User: The target is a conjugal transfer protein from Pseudomonas.

Target sequence: MKKFFASTIKFYEEDEVLVIALGDDPVAPSNFMIITRLDDEDNATVNDGIGFQTDQAEYEMHDAIEKVILRPDSLEVVVKSEFGGFFGGLSILAEIPQESHDSSGKVCILKDALQNIFSGAQVELVV

Starting nanobody: QVQLVESGGGMVQPGGSLRLSCAASGFTFRRYSMSWVRRAPGKGPEWVSTIGRVEFAAKYADSVKGRFTISRDNAKNTLYLQMNSLKPEDTALYYCATIKRSRDHEYEHWGQGTQVTVSS

Modelled complex:
């Protein structure tokens, strides 16, 4: 299991791509995870439009996520077993800061973003 | 039809700089992750750098970190590689490549390559 402290959590849309990004620095993260979604007529399934990349991965891999677990203090992404080598492990966990007075608000926004990005997908979302 | 055309290669001395370009056509460029891959004489392909569909983070091979910068201009359908502090071991044929959008990921389309030669 890889773990890092997500001092930066971003939600945005860029060129029709929905993005959830967690990293350990706002400008040049050393540890990060990025979940993306682009709906496209060329996708064979909804899952084909969902991308996942980390600092351990050479490039964004599509349809790689098995399960996502959101806890008050963390976001864990479990990748499909065939991609464990590509991501350097089956599980990547981002620790969510608890010291802020708005930490529950950030987790609530993250929950809503995850529900939106995985809408209609064959991904187990535990929130 | 998909077309990727690399340019900007050439001969430079050690410590020099070059900027490579990759002009893309025949597909929706902004929707693909893009990579630079190089092939040194007598060697297999070596991944250099990848930029995703979004700008959050680019990735680099350890051998080029701090010296090379990947970027893209989606309005011009162009991928770039700025190469600084070049070394003789950077001598290679440099390709840009698209990354497949399916779960069976490998590089899907490649250009013809542009030659970079670093020598005294």
């Amino acid at each position: 299991m890889k773990k890092f402290f997500a001092s930066t959590i971003k939600f945005y849309e860029e060129d029709e791509v929905l993005v959830i990004a967690l990293g350990d620095d706002p400008v040049a993260p050393s540890n990060f995870m990025i979940i993306t979604r682009l709906d496209d007529e060329d996708n064979a399934t909804v899952n084909d439009g969902i991308g996942f990349q980390t600092d351990q991965a050479e490039y964004e891999m599509h349809d790689a996520i098995e399960k996502v677990i959101l806890r008050p203090d963390s976001l864990e992404v479990v990748v499909k077993s065939e991609f464990g080598g590509f991501f350097g492990g089956l599980s990547i966990l981002a620790e969510i800061p608890q010291e802020s007075h708005d930490s529950s608000g950030k987790v609530c926004i993250l929950k809503d973003a995850l529900q939106n990005i995985f809408s209609g997908a064959q991904v187990e979302l535990v929130v | 039809q998909v077309q990727l055309v690399e340019s900007g290669g050439g001969m430079v001395q050690p410590g020099g700089s070059l900027r490579l370009s990759c002009a893309a056509s025949g597909f929706t460029f902004r929707r693909y992750s893009m990579s630079w891959v190089r092939r040194a004489p007598g060697k297999g392909p070596e991944w250099v750098s990848t930029i995703g569909r979004v700008e959050f983070a680019a990735k680099y091979a350890d051998s080029v970190k701090g010296r090379f910068t990947i970027s893209r201009d989606n309005a011009k359908n162009t991928l770039y590689l700025q190469m600084n502090s070049l070394k003789p071991e950077d001598t290679a044929l440099y390709y840009c490549a698209t990354i497949k959008r399916s779960r069976d990921h490998e590089y899907e389309h490649w250009g013809q390559g542009t030659q970079v030669t670093v020598s005294s």

Expert: All structures and outcomes here are computed predictions, with no experimental confirmation.

User: Numbering sequentially along each chain, is predicted binding lower or higher after the binder change K59S?

Expert: Neither; it is essentially the same, so the starting design stays as the baseline. The change trades a long, positive side chain in CDR2 for a short, neutral one. Neither design can be placed reliably on the target, so contacts cannot explain the result.

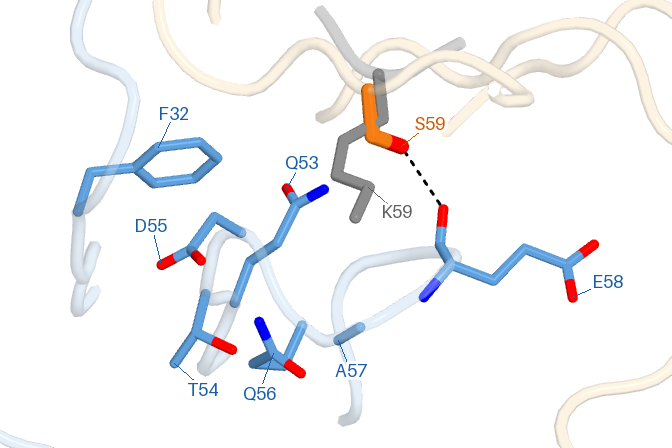
K59S is shown with the old side chain in gray, the new one in orange and target residues, including F32, Q53 and D55, in blue. These views use one predicted model apiece and draw its polar contacts as dashes; the text goes by what most predictions agree on, which may be fewer bonds.

User: Compared with the baseline, does R53A+V54L have improved predicted binding?

Expert: No, predicted binding declines. CDR2 loses a positive charge at one position and gains hydrophobic bulk at the next. The binding arrangement is uncertain before and after, and this trial cannot separate the two changes.

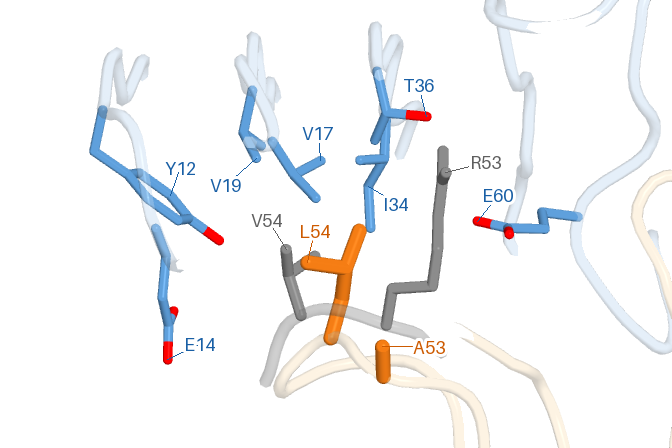
R53A+V54L is shown with target residues including V19, I34, T36 and E60.

User: Does R31K+R101M push the modelled affinity up or down?

Expert: Neither direction, it seems, and the baseline stays. In this variant, K31 in CDR1 rests against target D40, forms a salt bridge with it and hydrogen bonds to target N43. M101 in CDR3 lies against target H62. These pairings are chemically reasonable, but plausible contacts alone do not make a design rank higher.

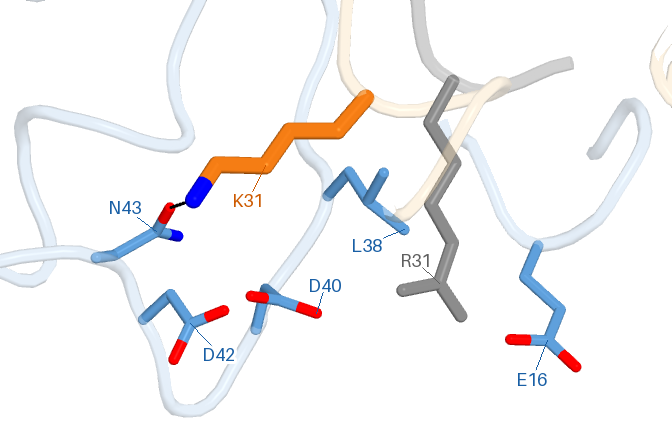
R31K is shown with target E16, L38, D40, D42 and N43.

User: Is R31K+Y107L predicted to be the better binder?

Expert: No, it is predicted to be comparable and is not kept. CDR1 retains its positive charge, while CDR3 swaps an aromatic ring for a branched aliphatic side chain. K31 has no dependable placement this time, so its contacts in the previous trial deserve caution.

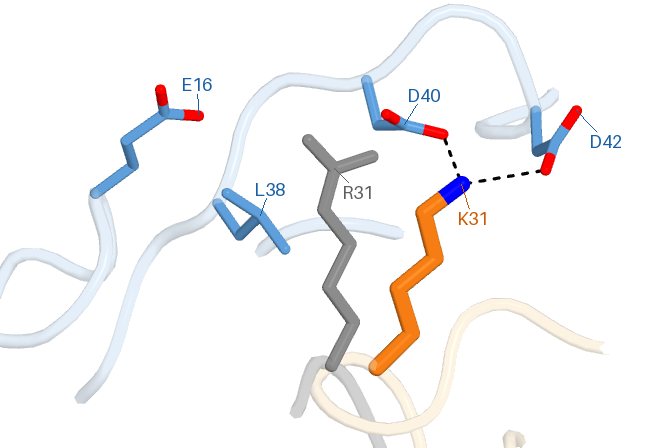
R31K is shown with target E16, L38, D40 and D42.

User: Is computed binding lower or higher after R30Y?

Expert: Lower. A flexible, positive side chain in CDR1 becomes a bulky, neutral ring. The ring may suit this position poorly, but there are no trustworthy contacts to support that inference.

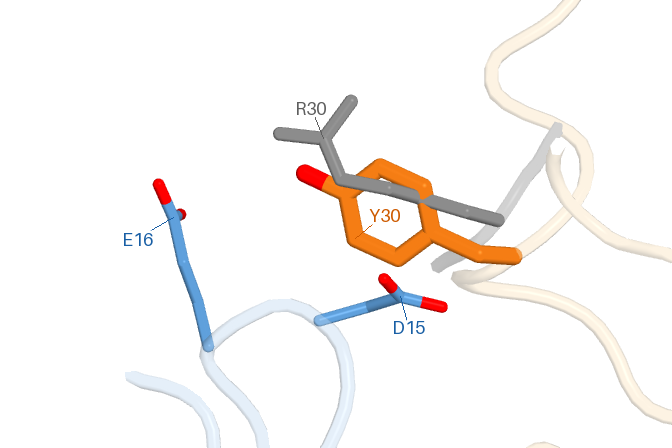
R30Y is shown with target D15 and E16.

User: Against the baseline, is S33Y expected to improve binding?

Expert: No, binding is expected to decline. This CDR1 position keeps a hydroxyl group but becomes much larger. Crowding is a possible reason, although neither design docks clearly enough to show it.

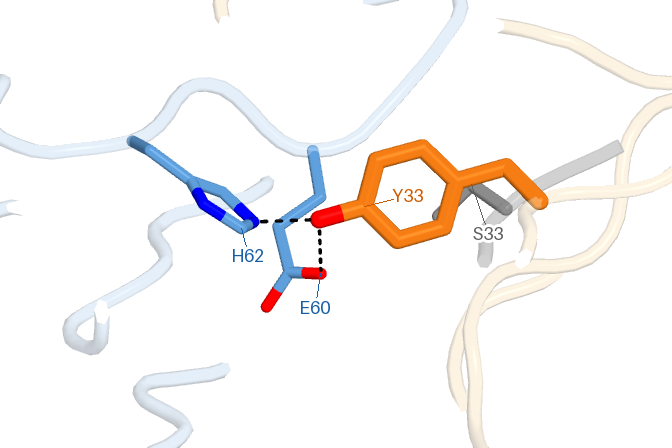
S33Y is shown with target E60 and H62.

User: Does H105G+Y107M move predicted affinity up or down?

Expert: Apparently neither, so the baseline holds. Two ring-bearing CDR3 residues give way to glycine, which frees the backbone, and a flexible methionine. Neither new residue keeps a consistent contact with the target.

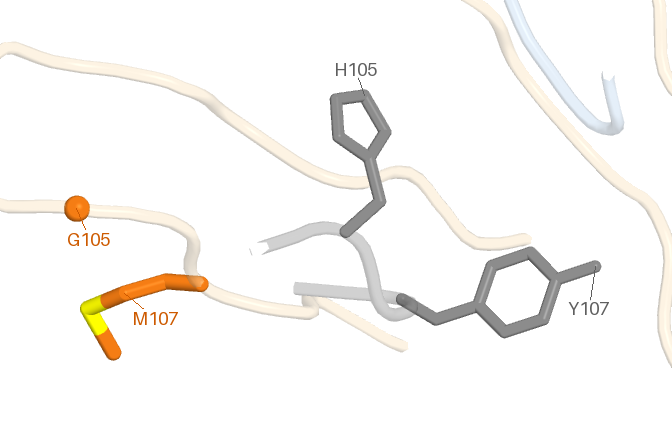
H105G+Y107M is shown with the old binder laid onto the new pose and no target residue near enough to draw.

User: Is the I99F+R101Y variant predicted to bind better?

Expert: No, it is predicted to be comparable and is set aside. CDR3 gains two aromatic rings and loses a positive charge. Rings can bury a lot of surface when they meet a matching patch, but no reliable fit emerges here.

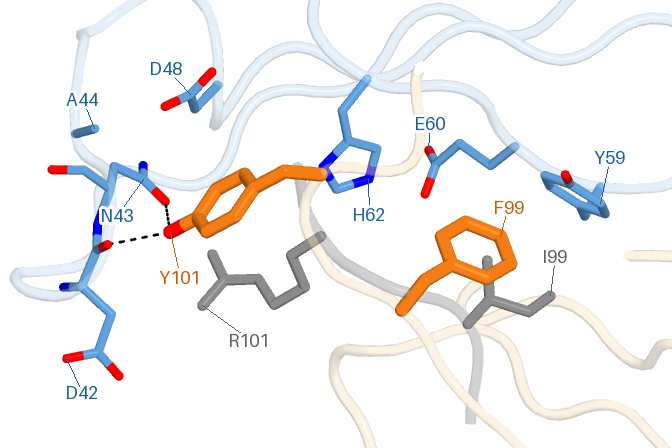
I99F+R101Y is shown with target residues including Y59, E60 and H62.

User: Is modelled binding lower or higher with V54K+E55H?

Expert: Lower. CDR2 exchanges a small hydrophobic residue for a long, positive one and loses its neighbouring acid. A more positive loop might seem suited to this acidic target, but net charge looks like a poor guide. The pose is too uncertain to say more.

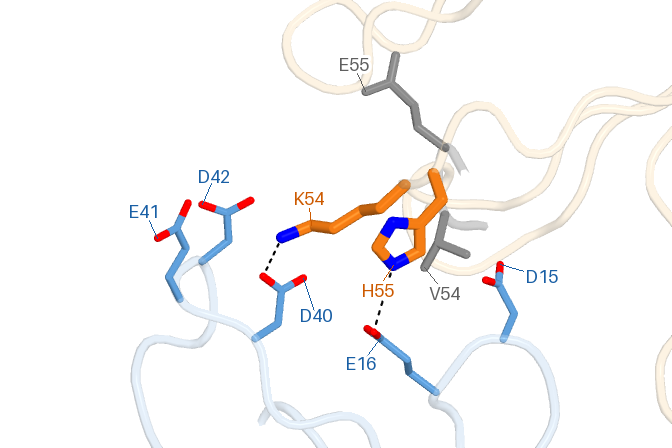
V54K+E55H is shown with the old binder laid onto the new pose, alongside target D15, E16, D40, E41 and D42.

User: Does R30Y+S102Q improve on the baseline's predicted binding?

Expert: No, predicted binding declines. The CDR1 tyrosine now comes with a longer polar residue in CDR3, and the placement remains unresolved. Since R30Y also ranks worse alone, it may account for the loss, which S102Q does not rescue.

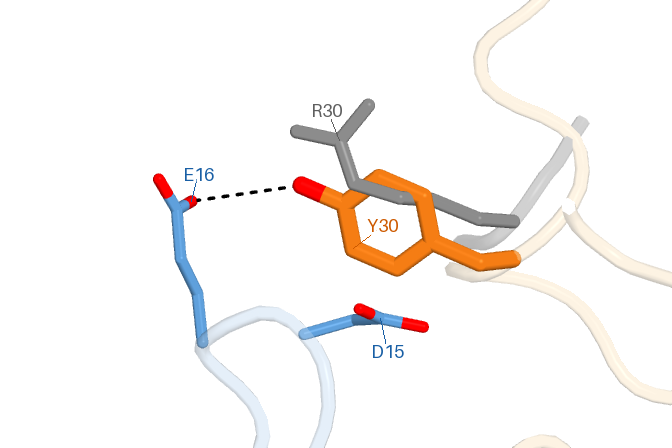
R30Y is shown beside target D15 and E16.

User: Does S33H+H105Y send the expected affinity up or down?

Expert: Down. Both side chains grow, one in CDR1 and one in CDR3, with no dependable contacts to interpret. Together with S33Y, this suggests that binder position 33 tolerates rings poorly, though H105Y may contribute.

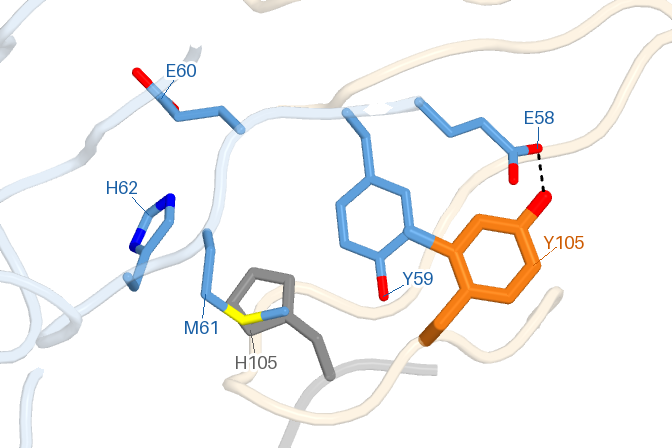
H105Y is shown with target E58, Y59, E60, M61 and H62.

User: Is I99M+R103H predicted to be a better binder than the baseline?

Expert: No, it is predicted to be comparable, and the starting design remains the baseline. In CDR3, position 99 stays hydrophobic while position 103 becomes mostly neutral. Neither design settles convincingly on the target, leaving the tie unexplained.

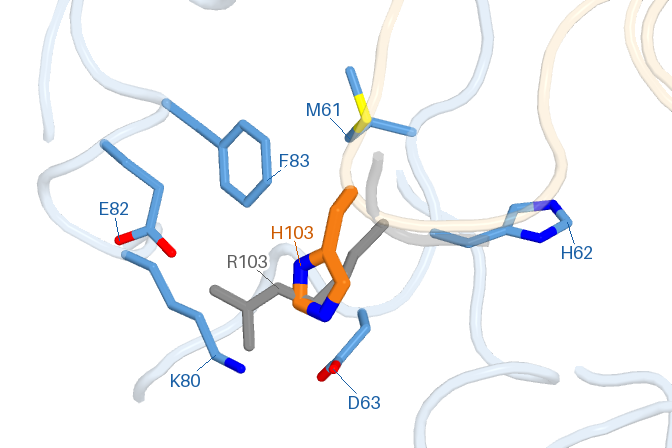
R103H is shown with target residues including D63, K80 and E82.

User: Is predicted binding lower or higher after G52N+H105P?

Expert: Higher, and this becomes the baseline. The binder, previously hard to place, now takes a defined position. P105 in CDR3 nestles against target Y59 and M61, while N52 in CDR2 only grazes target I34, Q53 and E60.

Proline's nonpolar ring suits aromatic and methionine side chains, and its restricted backbone may steady the loop. Replacing glycine could likewise stiffen CDR2. Neither change is tried alone, so the gain belongs to the pair.

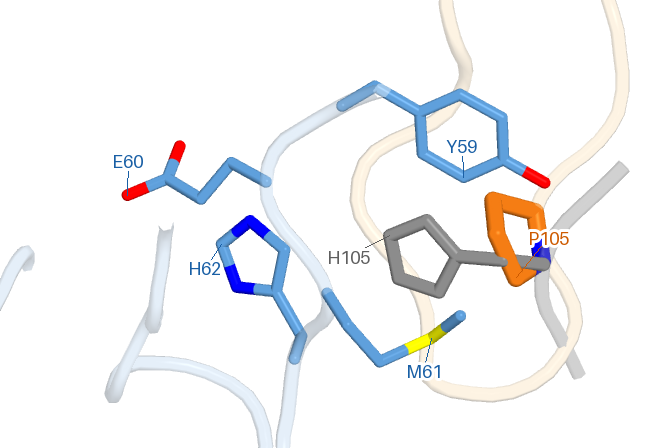
H105P is shown with target Y59, E60, M61 and H62.

User: Compared with this baseline, does R53Q+A58K have improved computed binding?

Expert: Yes, computed binding improves greatly, and both CDR2 changes are carried forward. Beforehand, binder R53 hydrogen bonds to target T36 and forms a salt bridge with target E60. The glutamine replacing it merely brushes target V17, V19 and T36. Binder K58 lightly touches target F32, whereas A58 has no consistent partner.

Those faint contacts hardly explain so large a gain, but the interface also shifts elsewhere. Binder T28 now rests on target D15, and binder R30 lies against target E14 and forms a salt bridge with it. Meanwhile, binder V54 loses its packing with target V19, and binder E55 loses a salt bridge to target K10 and a hydrogen bond to target Y12. The pair may let the binder sit in a way that engages CDR1 better.

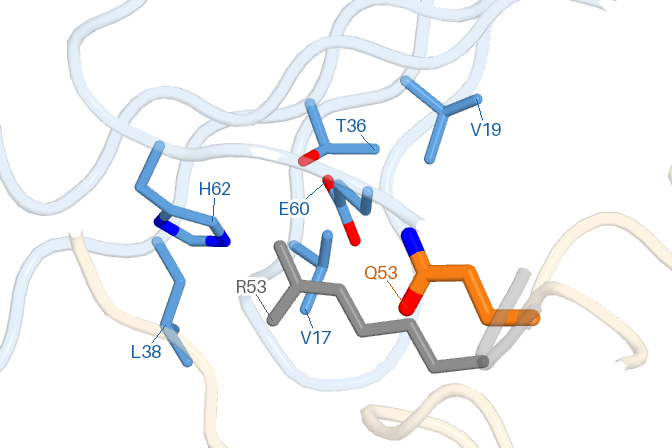
R53Q is shown with target residues including V17, V19, T36 and E60.

User: Does V54L push the modelled affinity up or down?

Expert: Down, by a large margin, so V54 stays. In the baseline, this CDR2 valine sits against target I34; with leucine, the binder can no longer be placed reliably. Both residues are hydrophobic, so size or shape is the likely cause. The earlier variants with leucine or lysine here also rank worse, which fits a preference for a compact side chain, though each carries a second change.

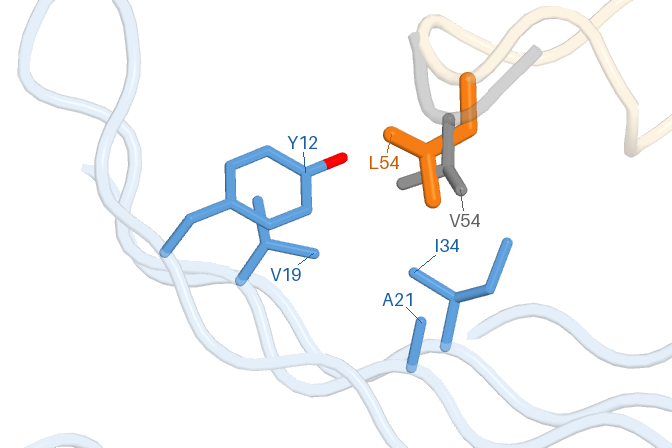
V54L is shown with target Y12, V19, A21 and I34.

User: Is the R30S variant predicted to be the better binder?

Expert: Yes, it is predicted to be better and becomes the baseline. R30 in CDR1 lies against target E14 and D15, forming salt bridges with both. S30 still touches E14 and hydrogen bonds to D15, while the binder's framework residue N74 gains a hydrogen bond to target E14.

Exposed salt bridges often contribute little, because charged groups must shed water and long side chains lose mobility. A small polar residue may allow a closer fit, which would also agree with bulky tyrosine ranking worse here.

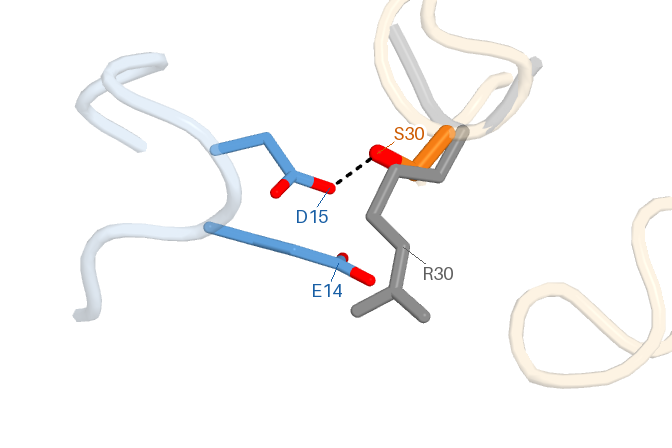
R30S is shown with target E14 and D15.

User: Which design ranks best overall?

Expert: The one carrying R30S+G52N+R53Q+A58K+H105P, which is predicted to bind far better than the start and has a confidently modelled interface.

Its sequence: QVQLVESGGGMVQPGGSLRLSCAASGFTFSRYSMSWVRRAPGKGPEWVSTINQVEFAKKYADSVKGRFTISRDNAKNTLYLQMNSLKPEDTALYYCATIKRSRDPEYEHWGQGTQVTVSS

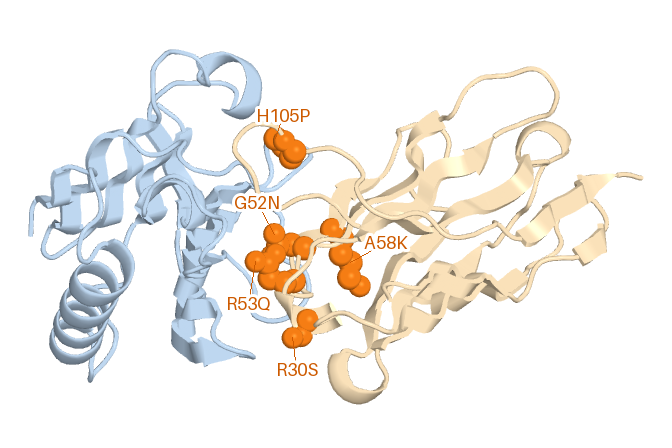
The whole final complex is shown with the target in pale blue, the binder in pale orange and the side chains that differ from the start as orange spheres.

User: What does this target want from a binder?

Expert: The predictions favor hydrophobic packing supported by well-placed polar contacts, though many positions are never tested alone.

In CDR1, they favor small polar residues, T28 and S30, against the target's acidic E14 and D15 patch, helped by framework N74. Binder R31 forms a salt bridge with target E16, hydrogen bonds to the backbone of target D15 and lies along target V17 and L38.

In CDR2, they favor compact V54 on target I34, small A57 on target F32, and aromatic F56 across target K10, A21, G23, P29, F32 and I34. Neutral amides supply hydrogen bonds in the final model: binder N52 and Q53 both reach target E60, and N52 also reaches the target's own Q53. Binder K59 bonds to the backbone of target D55.

In CDR3, they favor nonpolar I99 and P105 against target Y59, with the proline also meeting target M61. Binder S102 pairs backbone to backbone with target H62. Positive side chains meet acids: binder R101 with target E60, and binder R103 with target D63 and E82, despite the like charge of target K80 nearby.

The predictions disfavor a longer side chain at binder position 54 and, on weaker structural evidence, rings at positions 30 and 33. They also suggest that a salt bridge is worth giving up when a smaller neutral residue lets the whole interface fit better.